The target is cofilin/actin-depolymerizing factor from Anaeramoeba ignava.

Target sequence: MDAGIRAEDECIKKFNEFKMGNSISYLIYRLSDDLKRIIIEKIGEKEETFEDFVSSFPDESCRYGVYCVNYEIDDGSKRSKIVFFSWNPEKAPTKEKMLFASSRSNFKKQLVGLSVEFAVSDKNEFMIENVIEKVTSKFK

Starting minibinder: DEEEEEEYREMVLIGLRFFKRDLDEEDFRALLRVFRGRSEEGAEEFRRRLKRMAERDGDLDAQDAKMIFEFAWPFVLRISDEDLEEAIRAVQ

Predicted complex (target, then binder):
């Protein structure tokens, strides 16, 4: 038995568009108002930045997100990795935090091609440098 | 008051569903003994058990399991015996 929360098909369809194309810069996911489904809240447009992505995470509610991080390794080669974000701020309702924690693993498995997970609860930690450090520690 | 009791049932049920999914039968029975016993000593023993499970089984996310247990525990302490047993029946 799973946690009783299901991702809408659109969540997976848009993730695949994000992964395979160049038109989507990030996705933000939330729980539906009835708390039974994971749904898309926001689709980042091509020109949006990491700062726009971070701004999309509210202080009082949980979210998941995906963002494609670009970085450079020692030999000058450029790399791109899809990072999965779980946003669990202190001010979010306890029920919401529990539902996000219980749904995270199964939802993540449906998003084929994720490289790294970044768990964050404070905007001060939600910095591109920290994300790149997490990615490079795993992939070099 | 009635809204509080509904909240207790919902929070306990979320915890039970998570653990039923992710624990083997022996460990889930251990969780049920802790929820029924409602003692801090039992809770501490189960926290140690979760840590050992996560070290042994890489599929169990220790932080998720800890978070779920810690958020559910205050509601387990307050839920009525009748509602607890109904929630347990609902996940079996």
């Amino acid at each position: 038995m799973d946690a009783g929360i299901r991702a809408e098909d659109e969540c997976i369809k848009k993730f695949n568009e994000f992964k395979m194309g160049n038109s989507i810069s990030y996705l933000i996911y939330r729980l539906s108002d009835d708390l039974k489904r994971i749904i898309i809240e926001k689709i980042g447009e091509k020109e949006e930045t990491f700062e726009d992505f971070v701004s999309s995470f509210p202080d009082e509610s949980c979210r998941y997100g995906v963002y494609c991080v670009n970085y450079e390794i020692d030999d000058g080669s450029k790399r791109s990795k899809i990072v999965f974000f779980s946003w669990n701020p202190e001010k979010a309702p306890t029920k919401e935090k529990m539902l996000f924690a219980s749904s995270r693993s199964n939802f993540k498995k449906q998003l084929v091609g994720l490289s790294v997970e970044f768990a964050v609860s404070d905007k001060n930690e939600f910095m591109i440098e920290n994300v790149i450090e997490k990615v490079t520690s795993k992939f070099k | 008051d009635e809204e509080e009791e509904e909240e207790y049932r919902e929070m306990v049920l979320i915890g039970l569903r998570f653990f039923k999914r992710d624990l083997d039968e022996e460990d889930f029975r251990a969780l049920l003994r802790v929820f029924r016993g409602r003692s801090e000593e039992g809770a501490e023993e189960f926290r140690r058990r979760l840590k050992r499970m996560a070290e042994r089984d890489g599929d169990l996310d220790a932080q998720d399991a800890k978070m779920i247990f810690e958020f559910a525990w205050p509601f387990v302490l307050r839920i009525s015996d009748e509602d607890l047993e109904e929630a347990i029946r609902a996940v079996q």

All structures and binding effects here are computed estimates, untested by experiment.

## Design 1

How does E10L+R17H+F18I+A72L affect the binder's grip? Predicted binding strength falls sharply. In the starting design, our baseline, binder Glu10 forms a salt bridge with target Lys95, and Phe18 rests against target Ser102. Losing that charge and ring from helix 1 may be costly, but the variant cannot be placed reliably.

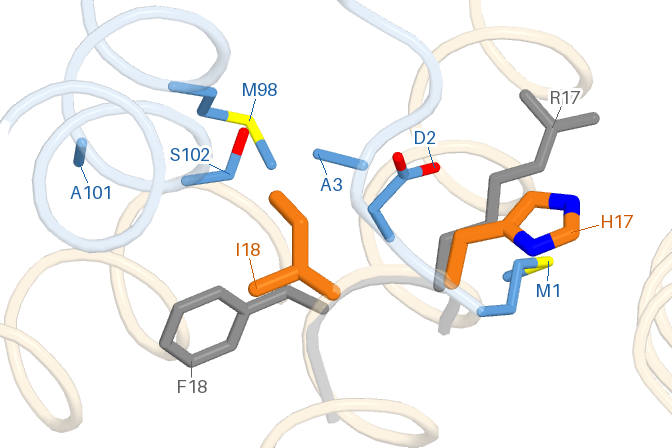
F18I and R17H overlaid on the baseline pose, with old side chains gray, new ones orange, and target residues, including Ala3 and Ser102, blue. Throughout, dashed lines are the polar contacts of just the one model drawn; the description keeps to bonds found in a majority of the models.

## Design 2

Does V12I+F71L improve binding, or is it a liability? It is a serious predicted liability. Binder Val12 has no lasting target contact, while Phe71, on helix 4, lies against target Thr94, Lys97 and Met98. No dependable complex emerges, but leucine may cover this patch less well than a ring.

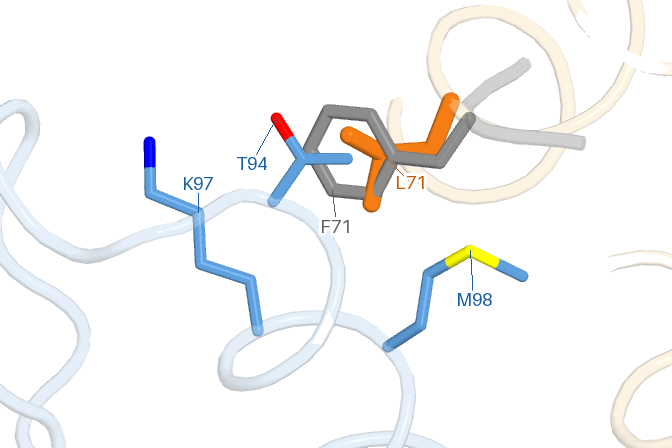
F71L overlaid on the baseline pose beside target Thr94, Lys97 and Met98.

## Design 3

In what direction, if any, does R21W+D64E move binding? Downward, by prediction. Binder Arg21 hydrogen-bonds to the backbone of target Ser102, and Asp64 pairs with target Arg104. A bulky ring and a longer acid could upset these polar links, though the new arrangement is uncertain.

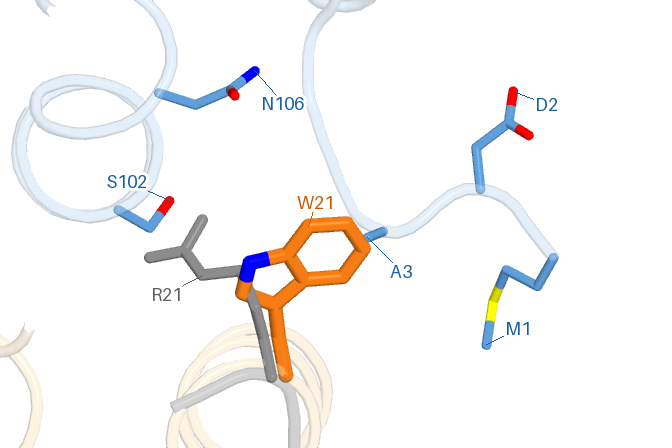
R21W near target Ala3, Ser102 and Asn106.

## Design 4

Is M11L+R17N+A72G+A90E beneficial, detrimental or neutral? It is predicted to be beneficial and becomes the baseline. Binder Leu11 keeps methionine's packing against target Lys95 and Met98, though not Thr94. The shorter, uncharged Asn17 settles against target Ala3, which arginine only grazed. Gly72, like alanine, skims target Met98, and Glu90 now brushes target Met1. No single substitution can take the credit.

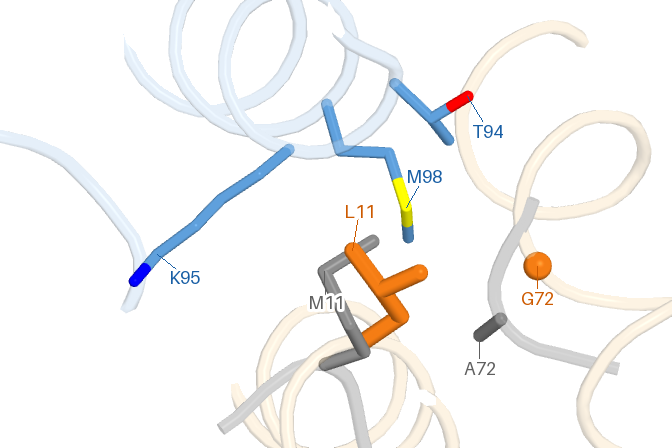
M11L and A72G beside target Thr94, Lys95 and Met98.

## Design 5

Does the L11D+F71Y variant bind more tightly than the baseline? No; modeled binding is far weaker. Binder Leu11 and Phe71 both lean on target Met98. A charged aspartate plausibly suits that greasy neighbor poorly, but there is no trustworthy structure to show what either replacement does.

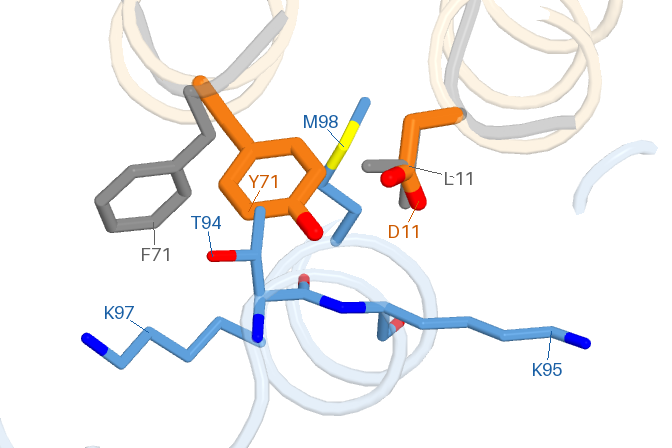
F71Y and L11D overlaid on the baseline pose near target Lys95, Lys97 and Met98.

## Design 6

What is the verdict on I14W+F75N? Strongly detrimental, as computed. Binder Ile14 nestles among target Lys95, Met98 and Leu99, and Phe75 meets target Thr94. Tryptophan may crowd the first site while asparagine removes nonpolar surface from the second, although the variant's placement is unresolved.

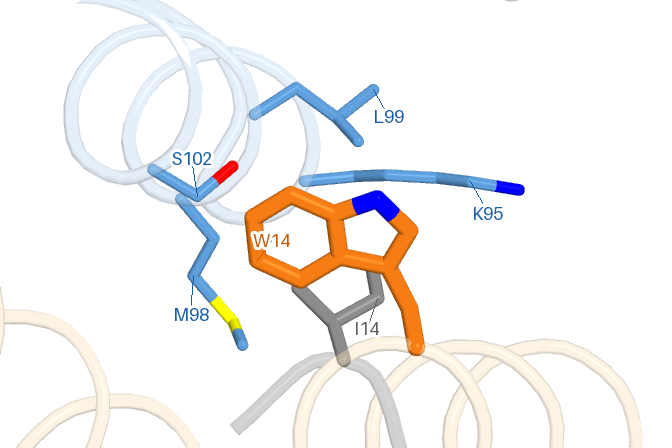
I14W among target Lys95, Met98 and Leu99.

## Design 7

What does R21L+F75E do to binding strength? Predicted strength drops steeply. Leucine's side chain cannot supply binder Arg21's hydrogen bond to target Ser102, and glutamate puts a charge where a ring met target Thr94. Either could matter, and no reliable complex distinguishes them.

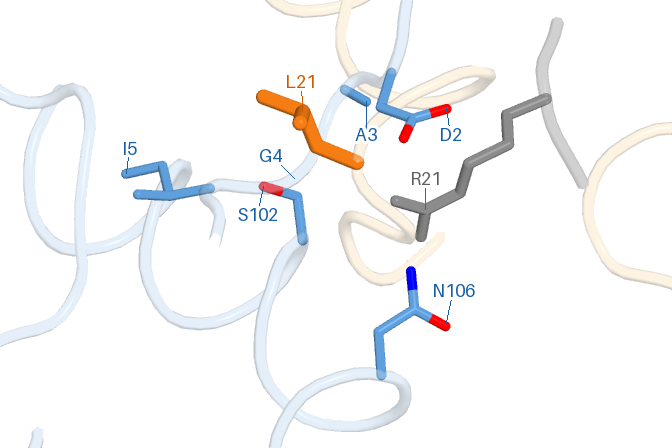
R21L overlaid on the baseline pose near target Ala3 and Ser102.

## Design 8

Is D22K+D57N+Q63G+P74E an improvement or a liability? It improves predicted binding and is carried forward. Of the new residues, only Lys22 reaches the target, grazing its Ser105. Elsewhere, binder Asp59 gains a salt bridge to target Lys109, and binder Asp61 and Met67 settle against target Arg104 and Lys97 respectively, while binder Ile68 leaves target Met98. The benefit may therefore be indirect.

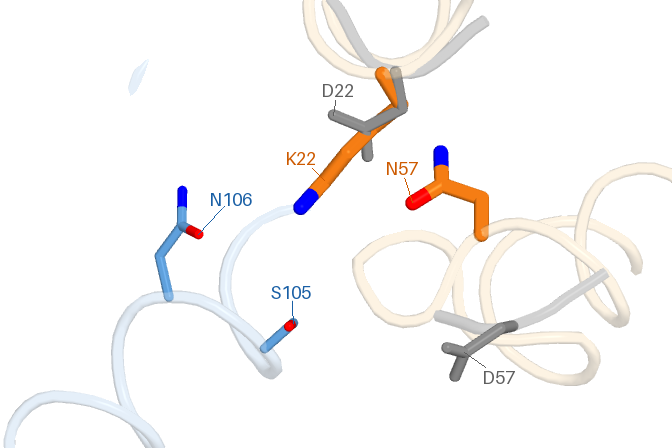
D22K and D57N with target Ser105 and Asn106.

## Design 9

Which way, if any, does M67L+F75Y shift binding? Upward in the predictions, making this the baseline. Binder Leu67 sits against target Met98, where methionine met target Lys97, and Tyr75 touches target Thr94 more lightly than phenylalanine did. Better nonpolar cover for Met98 is a plausible reason, but neither substitution is tested alone.

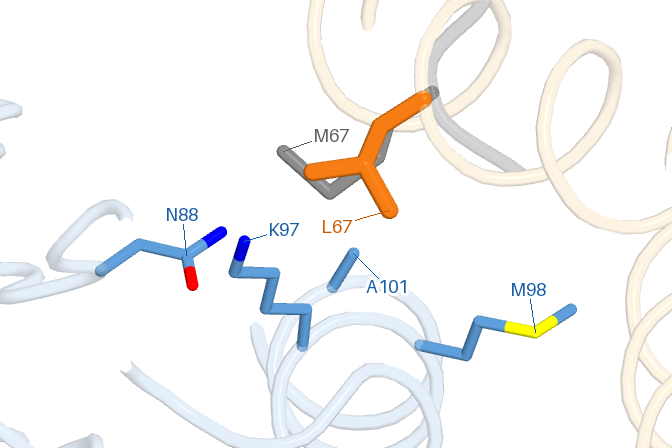
M67L beside target Lys97, Met98 and Ala101.

## Design 10

Which label fits L11D+N17R+R21V+D61Q: beneficial, detrimental or neutral? Detrimental, by a wide predicted margin. Binder Asp11 trades leucine's packing for a salt bridge with target Lys95, while binder Glu10 loses its own. Arg17 and Val21 give up backbone hydrogen bonds to target Met1 and Ser102, and Gln61 replaces a salt bridge to target Arg104 with a hydrogen bond. The new charge pair apparently cannot repay these losses.

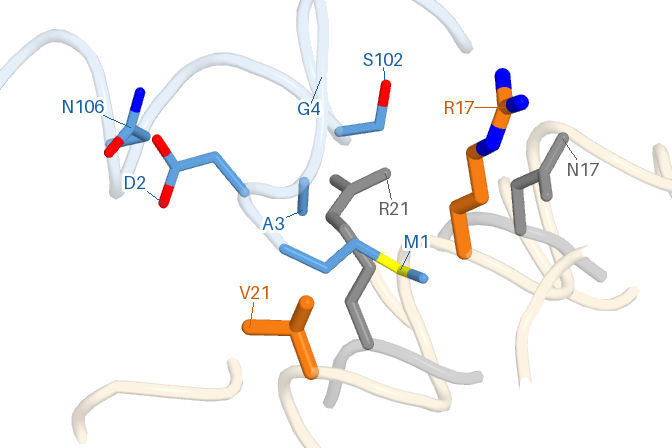
R21V and N17R near target Met1, Ala3 and Ser102.

## Design 11

Does R21A+D64E+L67M+F71M tighten binding? No; it is expected to be much weaker. Binder Ala21 loses the hydrogen bond to target Ser102, and Glu64 abandons target Arg104 for a hydrogen bond to Ser105, so keeping a charge does not guarantee keeping its partner. Packing also thins: binder Met67 only skims target Ala101, and Met71 retains just target Met98.

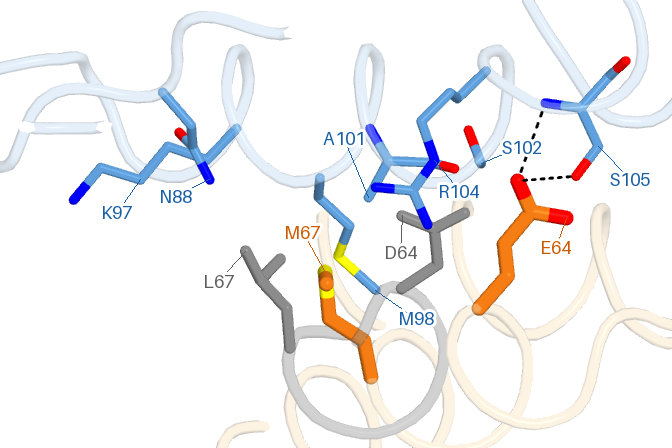
D64E and L67M near target Met98, Arg104 and Ser105.

## Design 12

Verdict on G37S+F71Y? About neutral in the predictions, so the baseline stays. Binder position 37 remains without a lasting contact, and Tyr71 preserves the ring's packing against target Thr94, Lys97 and Met98. This points to L11D as the likelier problem in design 5, although the baseline has since changed.

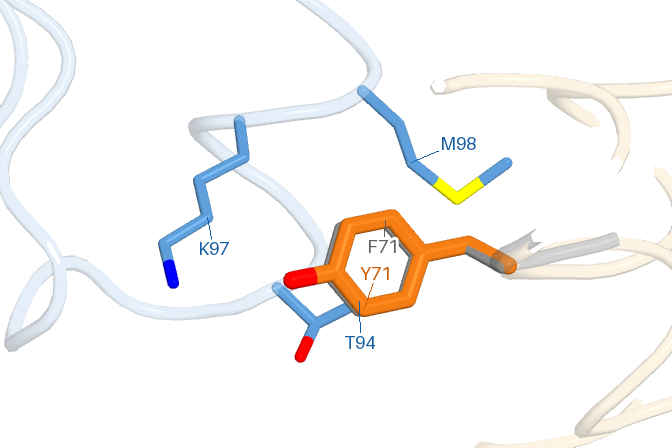
F71Y beside target Thr94, Lys97 and Met98.

## Design 13

What is the impact of E10W+G15R+F18S+D64E? Computed binding strength decreases greatly. The binder gives up the acid facing target Lys95 and the ring against target Ser102, lengthens the acid at target Arg104, and puts a large cation near target Met98. Without a credible bound structure, the cause remains open.

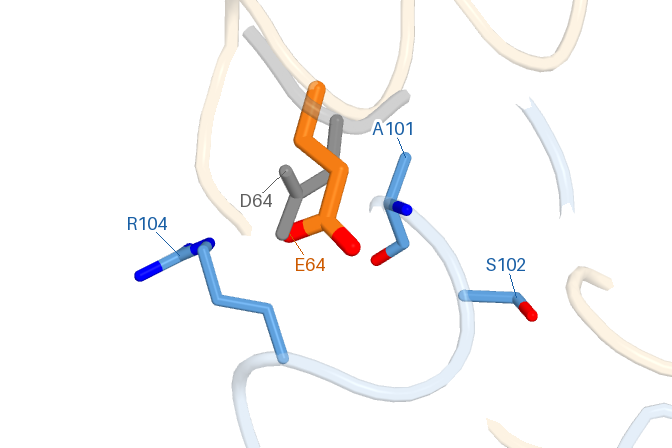
D64E overlaid on the baseline pose near target Ala101 and Arg104.

## Design 14

Does E10D+L11M+L13A+R21K help or hinder? It greatly hinders predicted binding. Binder Met11 keeps leucine's contacts, but Asp10 loses the salt bridge to target Lys95, Ala13 no longer reaches target Met1, and Lys21 merely grazes target Asp2 instead of engaging Ala3 and Ser102. Charges are unchanged, suggesting that reach and shape matter.

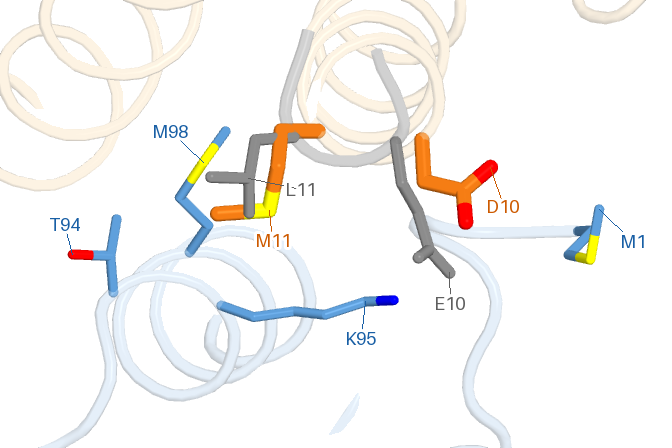
L11M and E10D near target Thr94, Lys95 and Met98.

## Design 15

Where does E10R+G15F+I68L+E90Q move binding? Far downward, as modeled. The binder shifts, and Arg10, perhaps repelled by target Lys95, turns to target Ala3, Leu35 and Lys36. Binder Phe15 finds no stable partner, Leu68 exchanges target Ser102 for Met98, and Gln90 brushes target Met1. Despite the fresh contacts, binder Asp59 and Phe71 lose target Lys109 and Lys97 respectively.

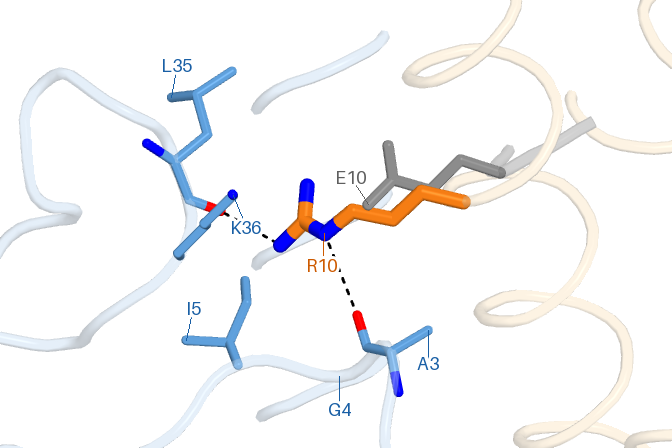
E10R near target Ala3, Leu35 and Lys36, with the old binder overlaid on the new pose.

## Design 16

Is L13M+D64Y+G72S+Y75F beneficial, detrimental or neutral? Highly detrimental, by prediction. Binder Tyr64 hydrogen-bonds to target Ser86 and Glu117 but sacrifices the salt bridge to target Arg104. Binder positions 13 and 67 lose target Met1 and Met98 respectively, while Ser72's light contact is unchanged. Closer packing of Phe75 against target Thr94 seems insufficient compensation.

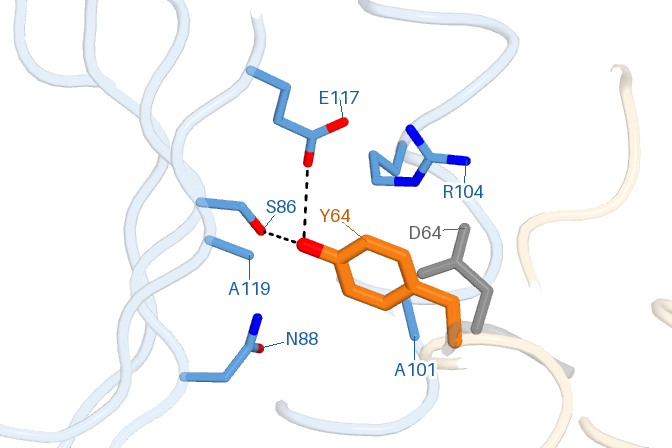
D64Y among target Ser86, Arg104 and Glu117.

## Design 17

Does E10R+I14T+D64E+Y75R bind more tightly than the baseline? No; predicted binding is far weaker. In a shifted pose, binder Arg10 approaches the like-charged target Lys36, the smaller Thr14 keeps only target Met98, and Arg75 has no stable contact. Binder Glu64 does retain the salt bridge to target Arg104 here, but binder Asp59 and Asp61 lose their charge pairings.

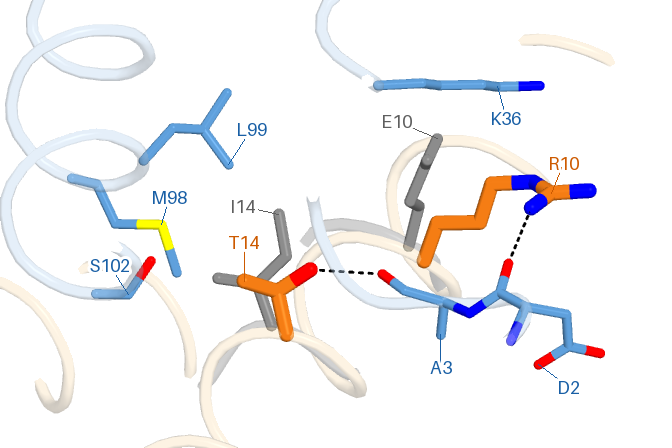
I14T and E10R near target Lys36 and Met98, with the old binder overlaid on the new pose.

## Design 18

What is the verdict on L11Q+N17Y+G42E+F71K? Severely detrimental, as computed. Binder Leu11 and Phe71, which flank target Met98, become polar or charged, and Asn17, which hydrogen-bonds to target Met1, is replaced. Binder Gly42 has no lasting contact to lose. Reduced nonpolar packing is a reasonable guess, but no convincing complex supports it.

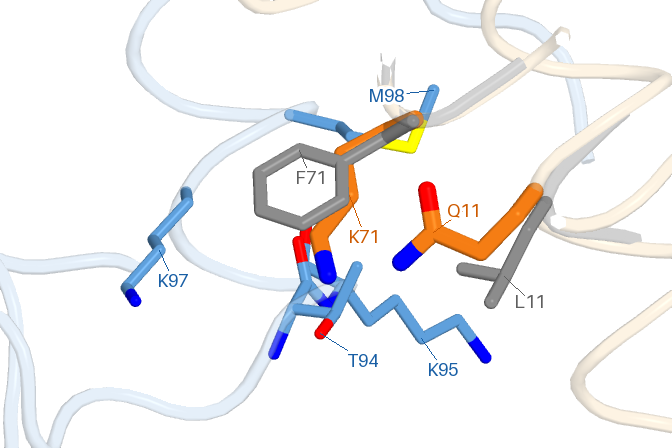
F71K and L11Q overlaid on the baseline pose near target Thr94 and Met98.

## What does this target want from a binder?

Design 9 is the best overall and is predicted to bind far better than the start. It carries M11L+R17N+D22K+D57N+Q63G+M67L+A72G+P74E+F75Y+A90E.

Its sequence: DEEEEEEYRELVLIGLNFFKRKLDEEDFRALLRVFRGRSEEGAEEFRRRLKRMAERNGDLDAGDAKLIFEFGWEYVLRISDEDLEEAIREVQ

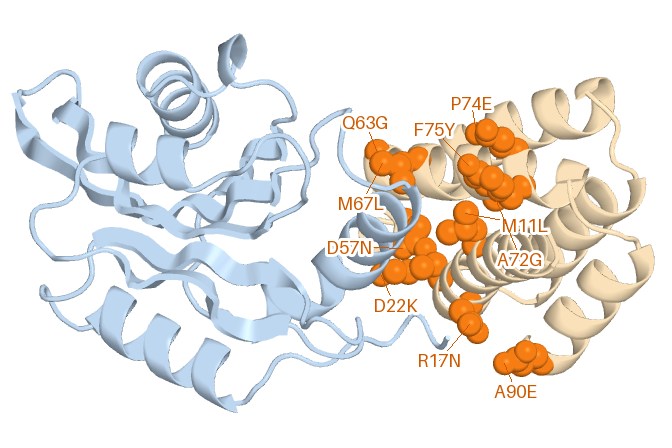
The final complex, with the target pale blue, the binder pale orange, and side chains that differ from the start as orange spheres.

The predictions favor a nonpolar face along the target helix around Met98: aliphatic binder Leu11, Ile14, Leu67 and Ile68, with Phe18 and an aromatic ring at 71, either phenylalanine or tyrosine.

Around that face, they favor acids of suitable length: binder Glu10 for target Lys95, Asp59 for target Lys109, and Asp61 and Asp64 for target Arg104. Binder Asn17 and Arg21 supply hydrogen bonds to the target backbone at Met1 and Ser102, while binder Leu13 covers target Met1.

They disfavor polar or charged residues in the nonpolar face, tryptophan at binder position 14, nonaromatic residues at 71, and replacing Glu10, Arg21 or Asp64, even with the same charge. Because substitutions always come in groups, each of these preferences remains an inference.